# Mutations in an antibody Fv directed at a bacterial acylphosphatase

The target was a bacterial acylphosphatase, a small enzyme that hydrolyses acyl phosphates.

Target sequence: MDTQRWQLLISGRVQGVYYRASTEQKASDLGLTGYARNLSDGRVEVVAEGPEDRLSELKSWCSDGPPEARVDDIDVTTQPPTGEFSGFSVR

Starting Fv: VH: QVQLVQSGAEVKKPGASVKVSCKAFGYTFTSLVIHWVRQAPGQGLEWVGWIAPNSGTTRYAQKFQGRVTMTRDTSISTAYMELSRLRSDDTAVYYCARFPAGSPSTGKSWGQGTMVTVSS VL: DIQMTQSPSSVSASVGDRVTIACQASQYIFGWVNWYQQRPGKAPQLLIYKASNLQSGVPSRFSGSGSGTDFTLTINSLQPEDFATYYCQQSLFTPRTFGGGTKLEIK

The predicted pose of the binder on its target:
């Protein structure tokens, strides 16, 4: 599978609940690169690069998130992959 | 407990604009994105766009770019969709809705719909 | 944009019958399909999410299956309240697009 790049905009009770840290762990376990960061509007942005099937698995995990999270919506768009990431980080 | 309540039916002439409101009850700004979907009489569902009510950030279907504007007033927990330069084929029921990403949370709902009729 | 092609456009059936509705995506979407029921004059309601998961409160006679591009909704032992229009929706990417609908009518 070719490398893909997805941007996930995650809405809900997703800040202050260890969402980014948990996402970093899951993405790293899937071999994905990229980052997770909090947005000023209360959402979390996840940008991830890797095989589409692994990105789909990450989205599925993100739909539930860690125990204290409540995920209301995930908006996913594709972007051209850049290969700019050496690992997955929290920003 | 979460409910979306929309404004009443509108009749408009071609070339006019319409602004539909969607008031959220039990709503929290940090958790919600409001989607707008329309349905022409006897037809299927067509996605119009979404707004993130906290920031006002929007995304529109390409078909509606340049004619639709989505806004919100956070002080009254209300989202709006305005459609300009109306044509007869804009006649539809317009819904506001939440689309849960996985297992639905409290607050998943569709509004009751707003009929917009565009006639000459 | 991902096109969702739904078939049939309408079906007549009797109470107690089994009905299958198909939905095909224009590209691979894994299991990211929702199914909605819309009764006349009402807003749509979610039945199935992520291809096969029943929404809370939905009767077990409803089931969903499929992966990739081909998905089905099955209604076993139809009840009078099941006569409605059914829509699939791809939920992977923006814009979230719907199938054309399947109207289920009483025979």
């Amino acid at each position: 599978m070719d490398t893909q790049r997805w941007q996930l905009l995650i809405s809900g009770r997703v800040q202050g609940v260890y969402y980014r840290a948990s996402t970093e762990q899951k993405a790293s376990d899937l071999g994905l690169t990229g980052y997770a960061r909090n947005l000023s509007d209360g959402r979390v942005e996840v940008v991830a690069e890797g095989p589409e099937d692994r990105l789909s698995e990450l989205k599925s995990w993100c739909s539930d998130g860690p125990p204290e999270a409540r995920v209301d919506d995930i908006d996913v768009t594709t972007q051209p992959p850049t290969g700019e990431f050496s690992g997955f980080s929290v920003r | 407990q979460v409910q979306l309540v929309q404004s009443g039916a509108e009749v408009k002439k071609p070339g006019a604009s319409v602004k539909v409101s969607c008031k959220a009850f039990g709503y929290t700004f940090t958790s919600l994105v409001i989607h707008w979907v329309r349905q022409a009489p006897g037809q299927g569902l067509e996605w119009v766009g979404w707004i993130a009510p906290n920031s006002g950030t929007t995304r529109y279907a390409q078909k509606f770019q340049g004619r639709v504007t989505m806004t919100r007033d956070t002080s009254i927990s209300t989202a709006y969709m305005e459609l300009s330069r109306l044509r007869s084929d804009d006649t539809a029921v317009y819904y506001c809705a939440r689309f849960p990403a996985g297992s639905p949370s409290t607050g998943k709902s569709w509004g009751q719909g707003t009929m917009v009729t565009v006639s000459s | 944009d991902i096109q969702m092609t739904q078939s049939p456009s309408s079906v007549s059936a009797s109470v107690g019958d089994r009905v299958t509705i198909a939905c095909q995506a224009s590209q691979y979407i894994f299991g990211w399909v929702n199914w909605y029921q819309q009764r006349p004059g009402k807003a749509p309601q979610l039945l199935i999410y992520k291809a096969s998961n029943l929404q809370s409160g939905v009767p077990s006679r409803f089931s969903g299956s499929g992966s990739g591009t081909d998905f089905t909704l099955t209604i076993n032992s139809l009840q009078p309240e099941d006569f409605a229009t059914y829509y699939c929706q791809q939920s992977l990417f923006t814009p979230r697009t719907f199938g054309g609908g399947t109207k289920l009518e009483i025979k």

The site comprised an acidic strand running from V71 to T78, a helix face from E52 to D64, and neighbouring residues including W6, G12 and D41. Below, binder residues carry the prefix VH or VL, and unprefixed residues belong to the target. Numbering is sequential along each chain and follows no antibody scheme. No design was made or assayed; all structures and outcomes were computed.

## Step 1: VH N54R

In the starting design, VH N54 of CDR-H2 lay against D41 and hydrogen-bonded to its backbone. Mutation to arginine pushed predicted binding upward, and this variant became the current lead. The arginine gave up the hydrogen bond but touched both D41 and G42, while VH A101 gained contact with V71. A positive charge probably suited this acidic loop, although no salt bridge appeared.

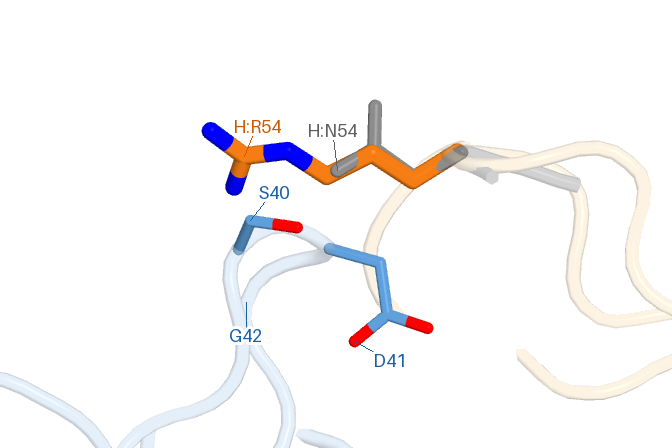
VH N54R beside target S40, D41 and G42, with the old side chain in gray, the new one in orange and target residues in blue. Dashes in these pictures mark polar contacts in a single prediction; the text counts only contacts that most of the models share.

## Step 2: VL L92F

VL L92, in CDR-L3, rested against W6 and K59. The predicted outcome for phenylalanine, relative to the current lead, was a large loss, and leucine was kept. The complex could not be modelled reliably, leaving no contacts to explain the result.

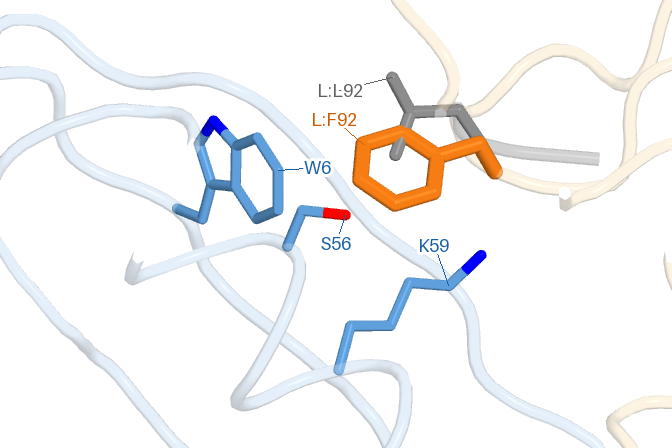
VL L92F with target W6, S56 and K59.

## Step 3: VL T94S

VL T94, in CDR-L3, touched and hydrogen-bonded to D75, and its backbone paired with that of V76. The computed effect of serine on affinity was beneficial, and the mutation was carried forward. Both hydrogen bonds survived without the packing against D75, and the VH V33 backbone gained a bond to D72. Removing the methyl group may have eased the fit against the strand while preserving the hydroxyl.

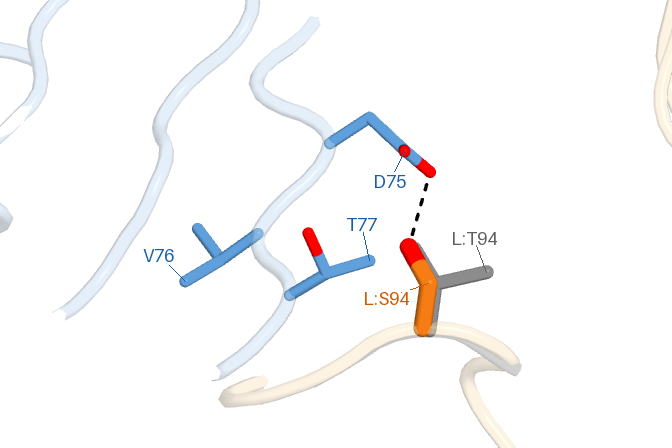
VL T94S with target D75, V76 and T77.

## Step 4: VH S31W/VL F30N/VL R96Y

VH S31 sat against G12, bonded backbone to backbone, and VL F30 covered E52, D53 and S56. VL R96 formed a salt bridge with D73 and bonded to the I74 backbone. The triple mutation was predicted to weaken the interaction greatly and was discarded. None of the new residues held a stable contact, the Fv shifted, and the VH R98 salt bridge to D72 was among the further losses. Removing a positive charge from the acidic strand plausibly contributed, but the individual effects were not separated.

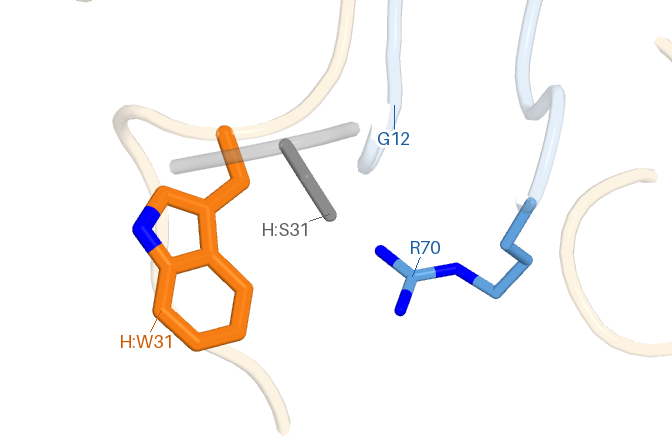
VH S31W with target G12 and R70.

## Step 5: VH V33Y/VH R59N/VL W32Q

VH V33 contacted D72 and D73, VH R59 formed a salt bridge with D75, and VL W32 bonded to S56 while lying across K59 and S60. According to the prediction, these mutations made the Fv far worse at holding the target, and the current lead stood. No dependable bound arrangement emerged. Crowding at the strand, a lost charge pair or reduced helix coverage could each have been responsible.

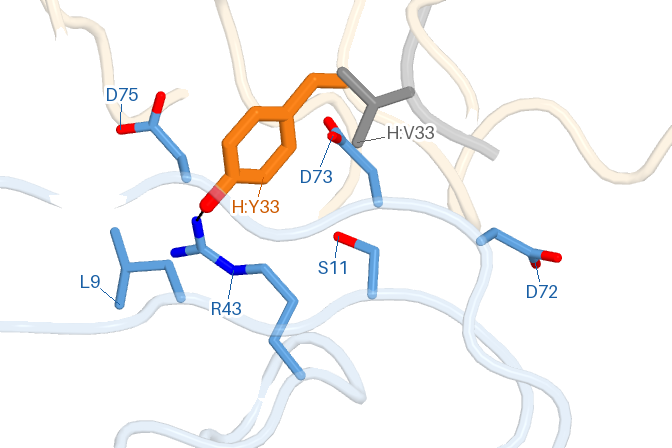
VH V33Y with target residues including D72, D73 and D75.

## Step 6: VH A101P

VH A101, in CDR-H3, touched V71 and D73 and made a backbone hydrogen bond to S63. Modelled binding after mutation to proline was about the same, so alanine stayed. Proline lost the hydrogen bond but nestled against S63, V71, D73 and I74, and the added packing may have offset that loss.

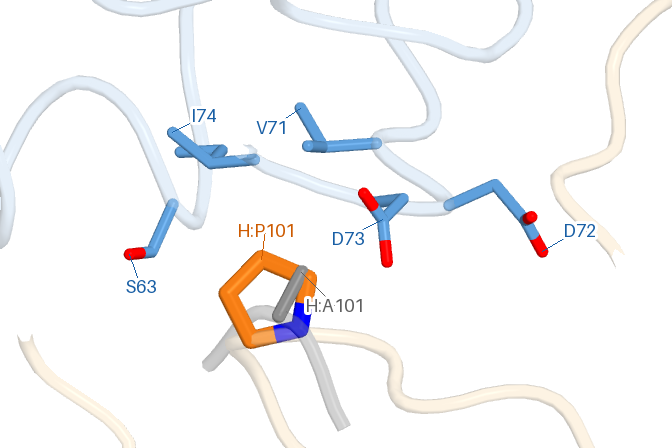
VH A101P with target S63 and V71 to I74.

## Step 7: VL V33L

VL V33, in CDR-L1, had no persistent contact with the target. Leucine moved predicted binding essentially nowhere and was not adopted. It made no lasting contact either, consistent with a conservative change outside the interface.

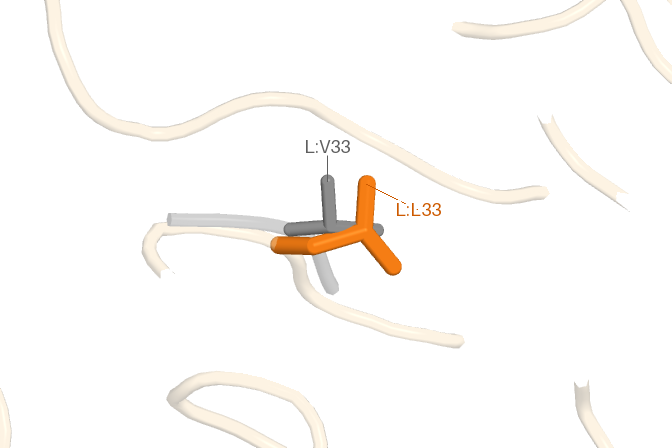
VL V33L, with no target residue near enough to be drawn.

## Step 8: VH L32Y

VH L32, in CDR-H1, leaned on D72. Against the current lead, the computed outcome for tyrosine was a large loss, and it was dropped. The ring reached G12 as well as D72, and new contacts appeared elsewhere, but VH S31 lost its packing against G12 and VH V33 its bond to D72. The larger residue may have displaced its loop neighbours at a cost the added contacts did not repay.

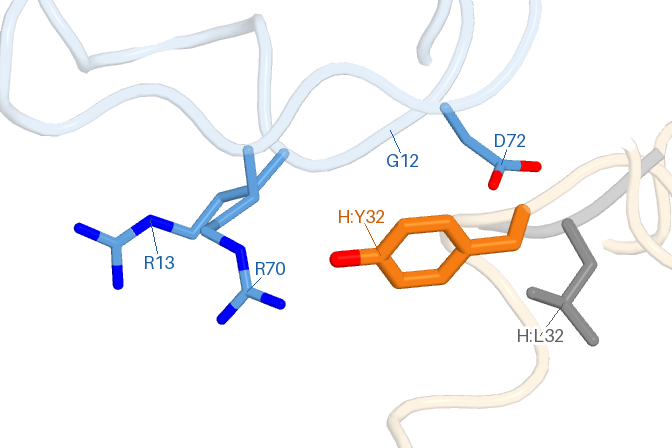
VH L32Y with target G12, R13, R70 and D72.

## Step 9: VH Y27F/VH G102L/VL S91N

VH Y27 and VH G102 only grazed R70 and S63, respectively, while the VL S91 backbone bonded to K59. The expected effect of the combination on affinity was detrimental, and it was not kept. VH F27 made no stable contact, VH L102 met S63, and VL N91 retained the backbone bond. VH A101 exchanged its V71 and D73 contacts for others, and VH V33 lost its bond to D72. This suggested a less favorable seating of CDR-H3, attributable to no single mutation.

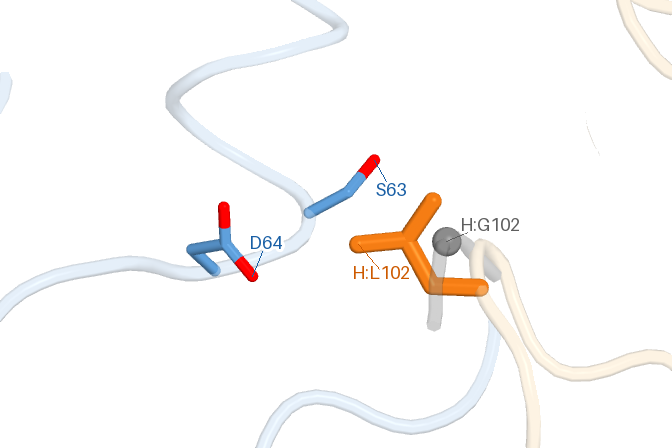
VH G102L with target S63 and D64.

## Step 10: VH S31D

VH S31, in CDR-H1, engaged G12 through packing and a hydrogen bond between backbones. Aspartate was predicted to leave the interaction much as it was, and the current lead was unchanged. Both G12 contacts persisted, probably because they depended little on the serine hydroxyl, although VL R96 lost its bond to I74.

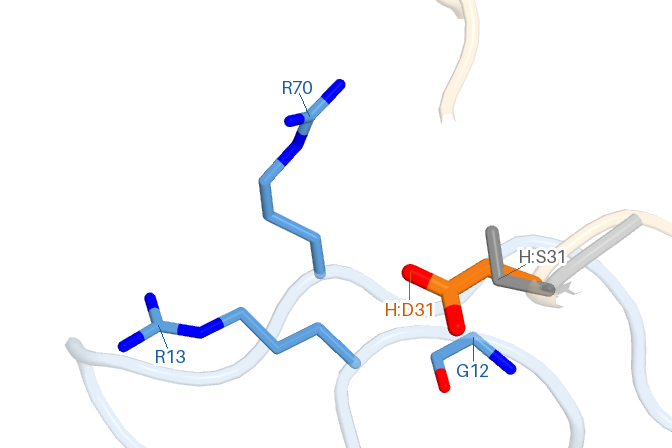
VH S31D with target G12, R13 and R70.

## Step 11: VH A52L

VH A52, in CDR-H2, did not consistently reach the target. By prediction, leucine made the Fv no better or worse at holding it, and alanine remained. Leucine extended to D41 and R43 while VH S55 lost its packing against D41, so one contact may simply have replaced another.

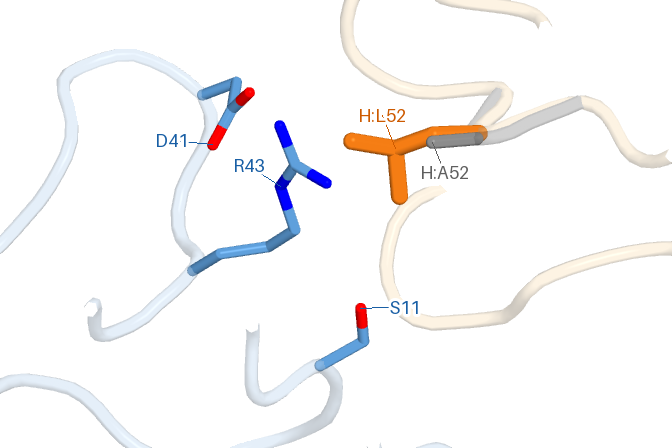
VH A52L with target S11, D41 and R43.

## Step 12: VH S31D/VH A52L/VH S103R

VH S31 engaged G12, VH A52 lacked a regular partner, and VH S103 of CDR-H3 brushed D64. Predicted binding after the triple mutation was stronger, and this design became the current lead. VH D31 touched R13 as well as G12, VH L52 met D41 and R43, and VH R103 still only skimmed D64. VL S94 gained a further bond to the V76 backbone, whereas VH W50 released D75 and VH R54 released G42.

Charge complementarity near R13 and D64 may have helped. The first two mutations had been neutral separately, but VH S103R was never examined alone, so the gain could have come from it or from the combination.

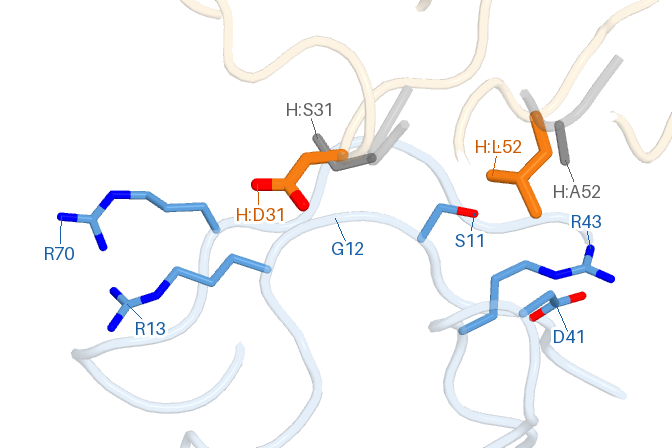
VH S31D and VH A52L with target residues including G12, R13, D41 and R43.

## Step 13: VH T57W/VL W32T/VL F93Y

VH T57 lay at the fringe of D41 and R43, VL W32 engaged S56, K59 and S60, and VL F93 covered W6, V76 and T78. Together the mutations drove predicted binding sharply downward and were rejected. The Fv could not be placed with confidence, so the cause remained unresolved. As in step 5, VL W32 had been replaced, which hinted at its importance without isolating it.

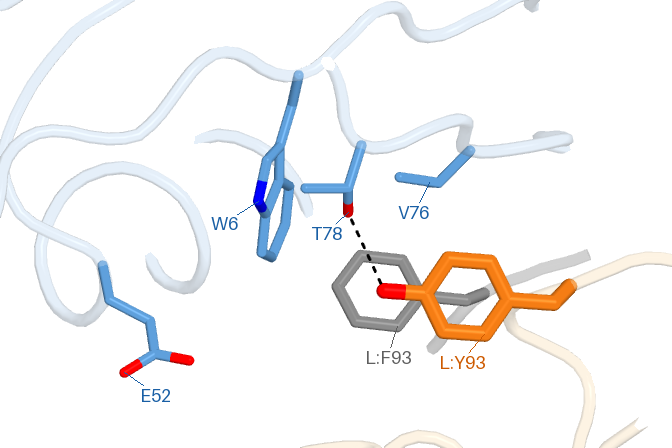
VL F93Y with target W6, E52, V76 and T78.

## Step 14: VL S94W

VL S94 hydrogen-bonded to D75 and to the V76 backbone. The modelled outcome for tryptophan was a large loss against the current lead, and serine was retained. Tryptophan pressed against D75 and kept the backbone pairing with V76, but the other bonds at this position disappeared and VH A101 rearranged its contacts. Together with step 3, this suggested a preference for a small hydroxyl side chain.

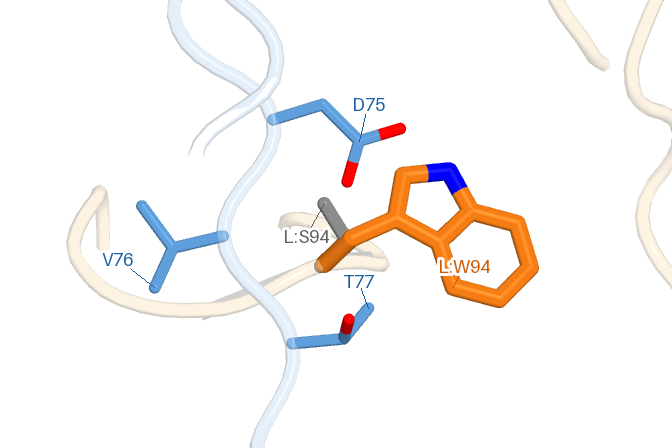
VL S94W with target D75, V76 and T77.

## Step 15: VL R96L

VL R96, in CDR-L3, formed a salt bridge with D73. The predicted effect of leucine on affinity was detrimental, so arginine stayed. Leucine found no stable partner, VL L92 lost contact with K59, and VL S94 lost its additional bond to V76. The charge pair probably helped hold the whole loop against the target.

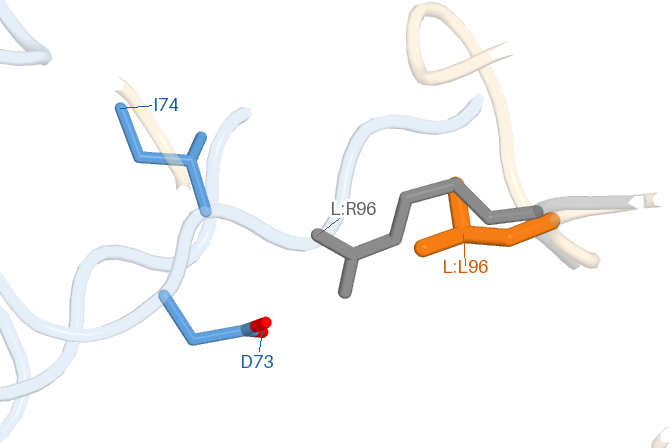
VL R96L with target D73 and I74.

## Step 16: VL L92Y

VL L92 still rested against W6 and K59. Tyrosine left the computed interaction about as strong as before and was not adopted. It touched W6 and E52, hydrogen-bonded to E52, and bonded through its backbone to K59. Ring size alone therefore seemed unlikely to explain step 2. The hydroxyl may have compensated for the bulk, although the two mutations were made in different leads.

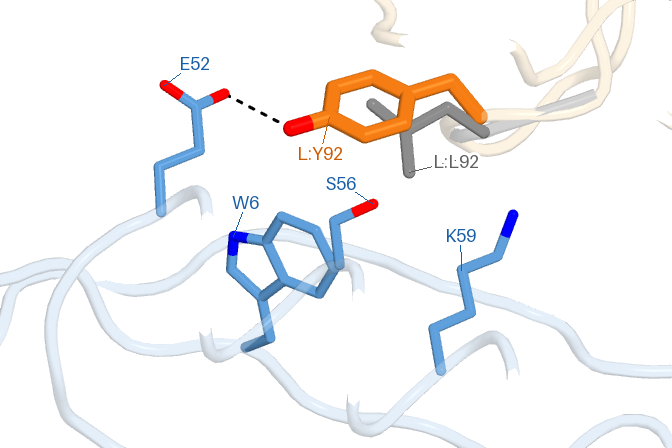
VL L92Y with target W6, E52, S56 and K59.

## Step 17: VH A101Y

VH A101 touched V71 and D73, with its backbone bonded to S63. According to the prediction, tyrosine made the Fv worse at holding the target, and it was discarded. It lay against S63, D73 and I74, but the S63 bond was lost, as was the bond from VH H35 to D73. Because proline had shed the S63 bond without penalty, bulk and the disturbance at D73 were the likelier causes.

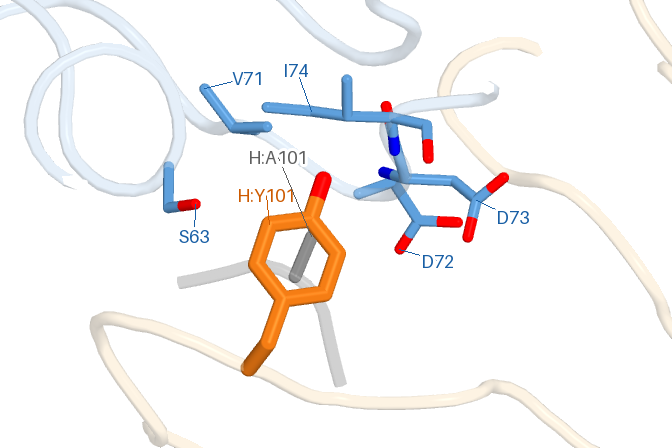
VH A101Y with target S63 and V71 to I74.

## Final design

The best design was that of step 12, carrying VH S31D/VH A52L/VH N54R/VH S103R/VL T94S. It was predicted to bind far better than the starting Fv, and its interface was modelled with confidence.

Final Fv: VH: QVQLVQSGAEVKKPGASVKVSCKAFGYTFTDLVIHWVRQAPGQGLEWVGWILPRSGTTRYAQKFQGRVTMTRDTSISTAYMELSRLRSDDTAVYYCARFPAGRPSTGKSWGQGTMVTVSS VL: DIQMTQSPSSVSASVGDRVTIACQASQYIFGWVNWYQQRPGKAPQLLIYKASNLQSGVPSRFSGSGSGTDFTLTINSLQPEDFATYYCQQSLFSPRTFGGGTKLEIK

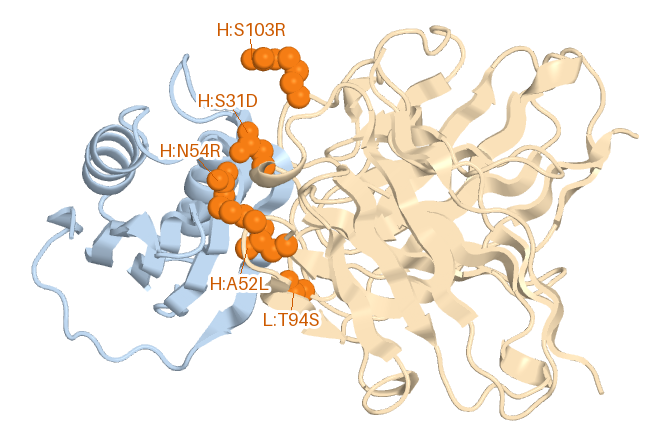
The final complex, with the target in pale blue, the binder in pale orange and side chains that differ from the start as orange spheres.

## What the predictions favored at this site

The predictions favored basic and polar partners along the acidic strand: VH R98 for D72, VL R96 and VH H35 for D73, and VH R59 for D75. Of these, only VL R96 was mutated alone. Compact residues suited the closest approaches, with serine preferred at VL 94 and alanine or proline accepted at VH 101.

Aromatic VL F30 and VL W32 covered the helix, and VL F93 covered the patch around W6, although these three were changed only in combinations. VL 92 accepted leucine or tyrosine. At the periphery, the predictions favored arginine at VH 54, near D41, and the combination of VH D31, VH L52 and VH R103.

The changes to avoid were removal of the VL R96 charge, phenylalanine at VL 92, and large aromatic residues at VH 32, VH 101 or VL 94, where predicted binding fell even as new contacts formed.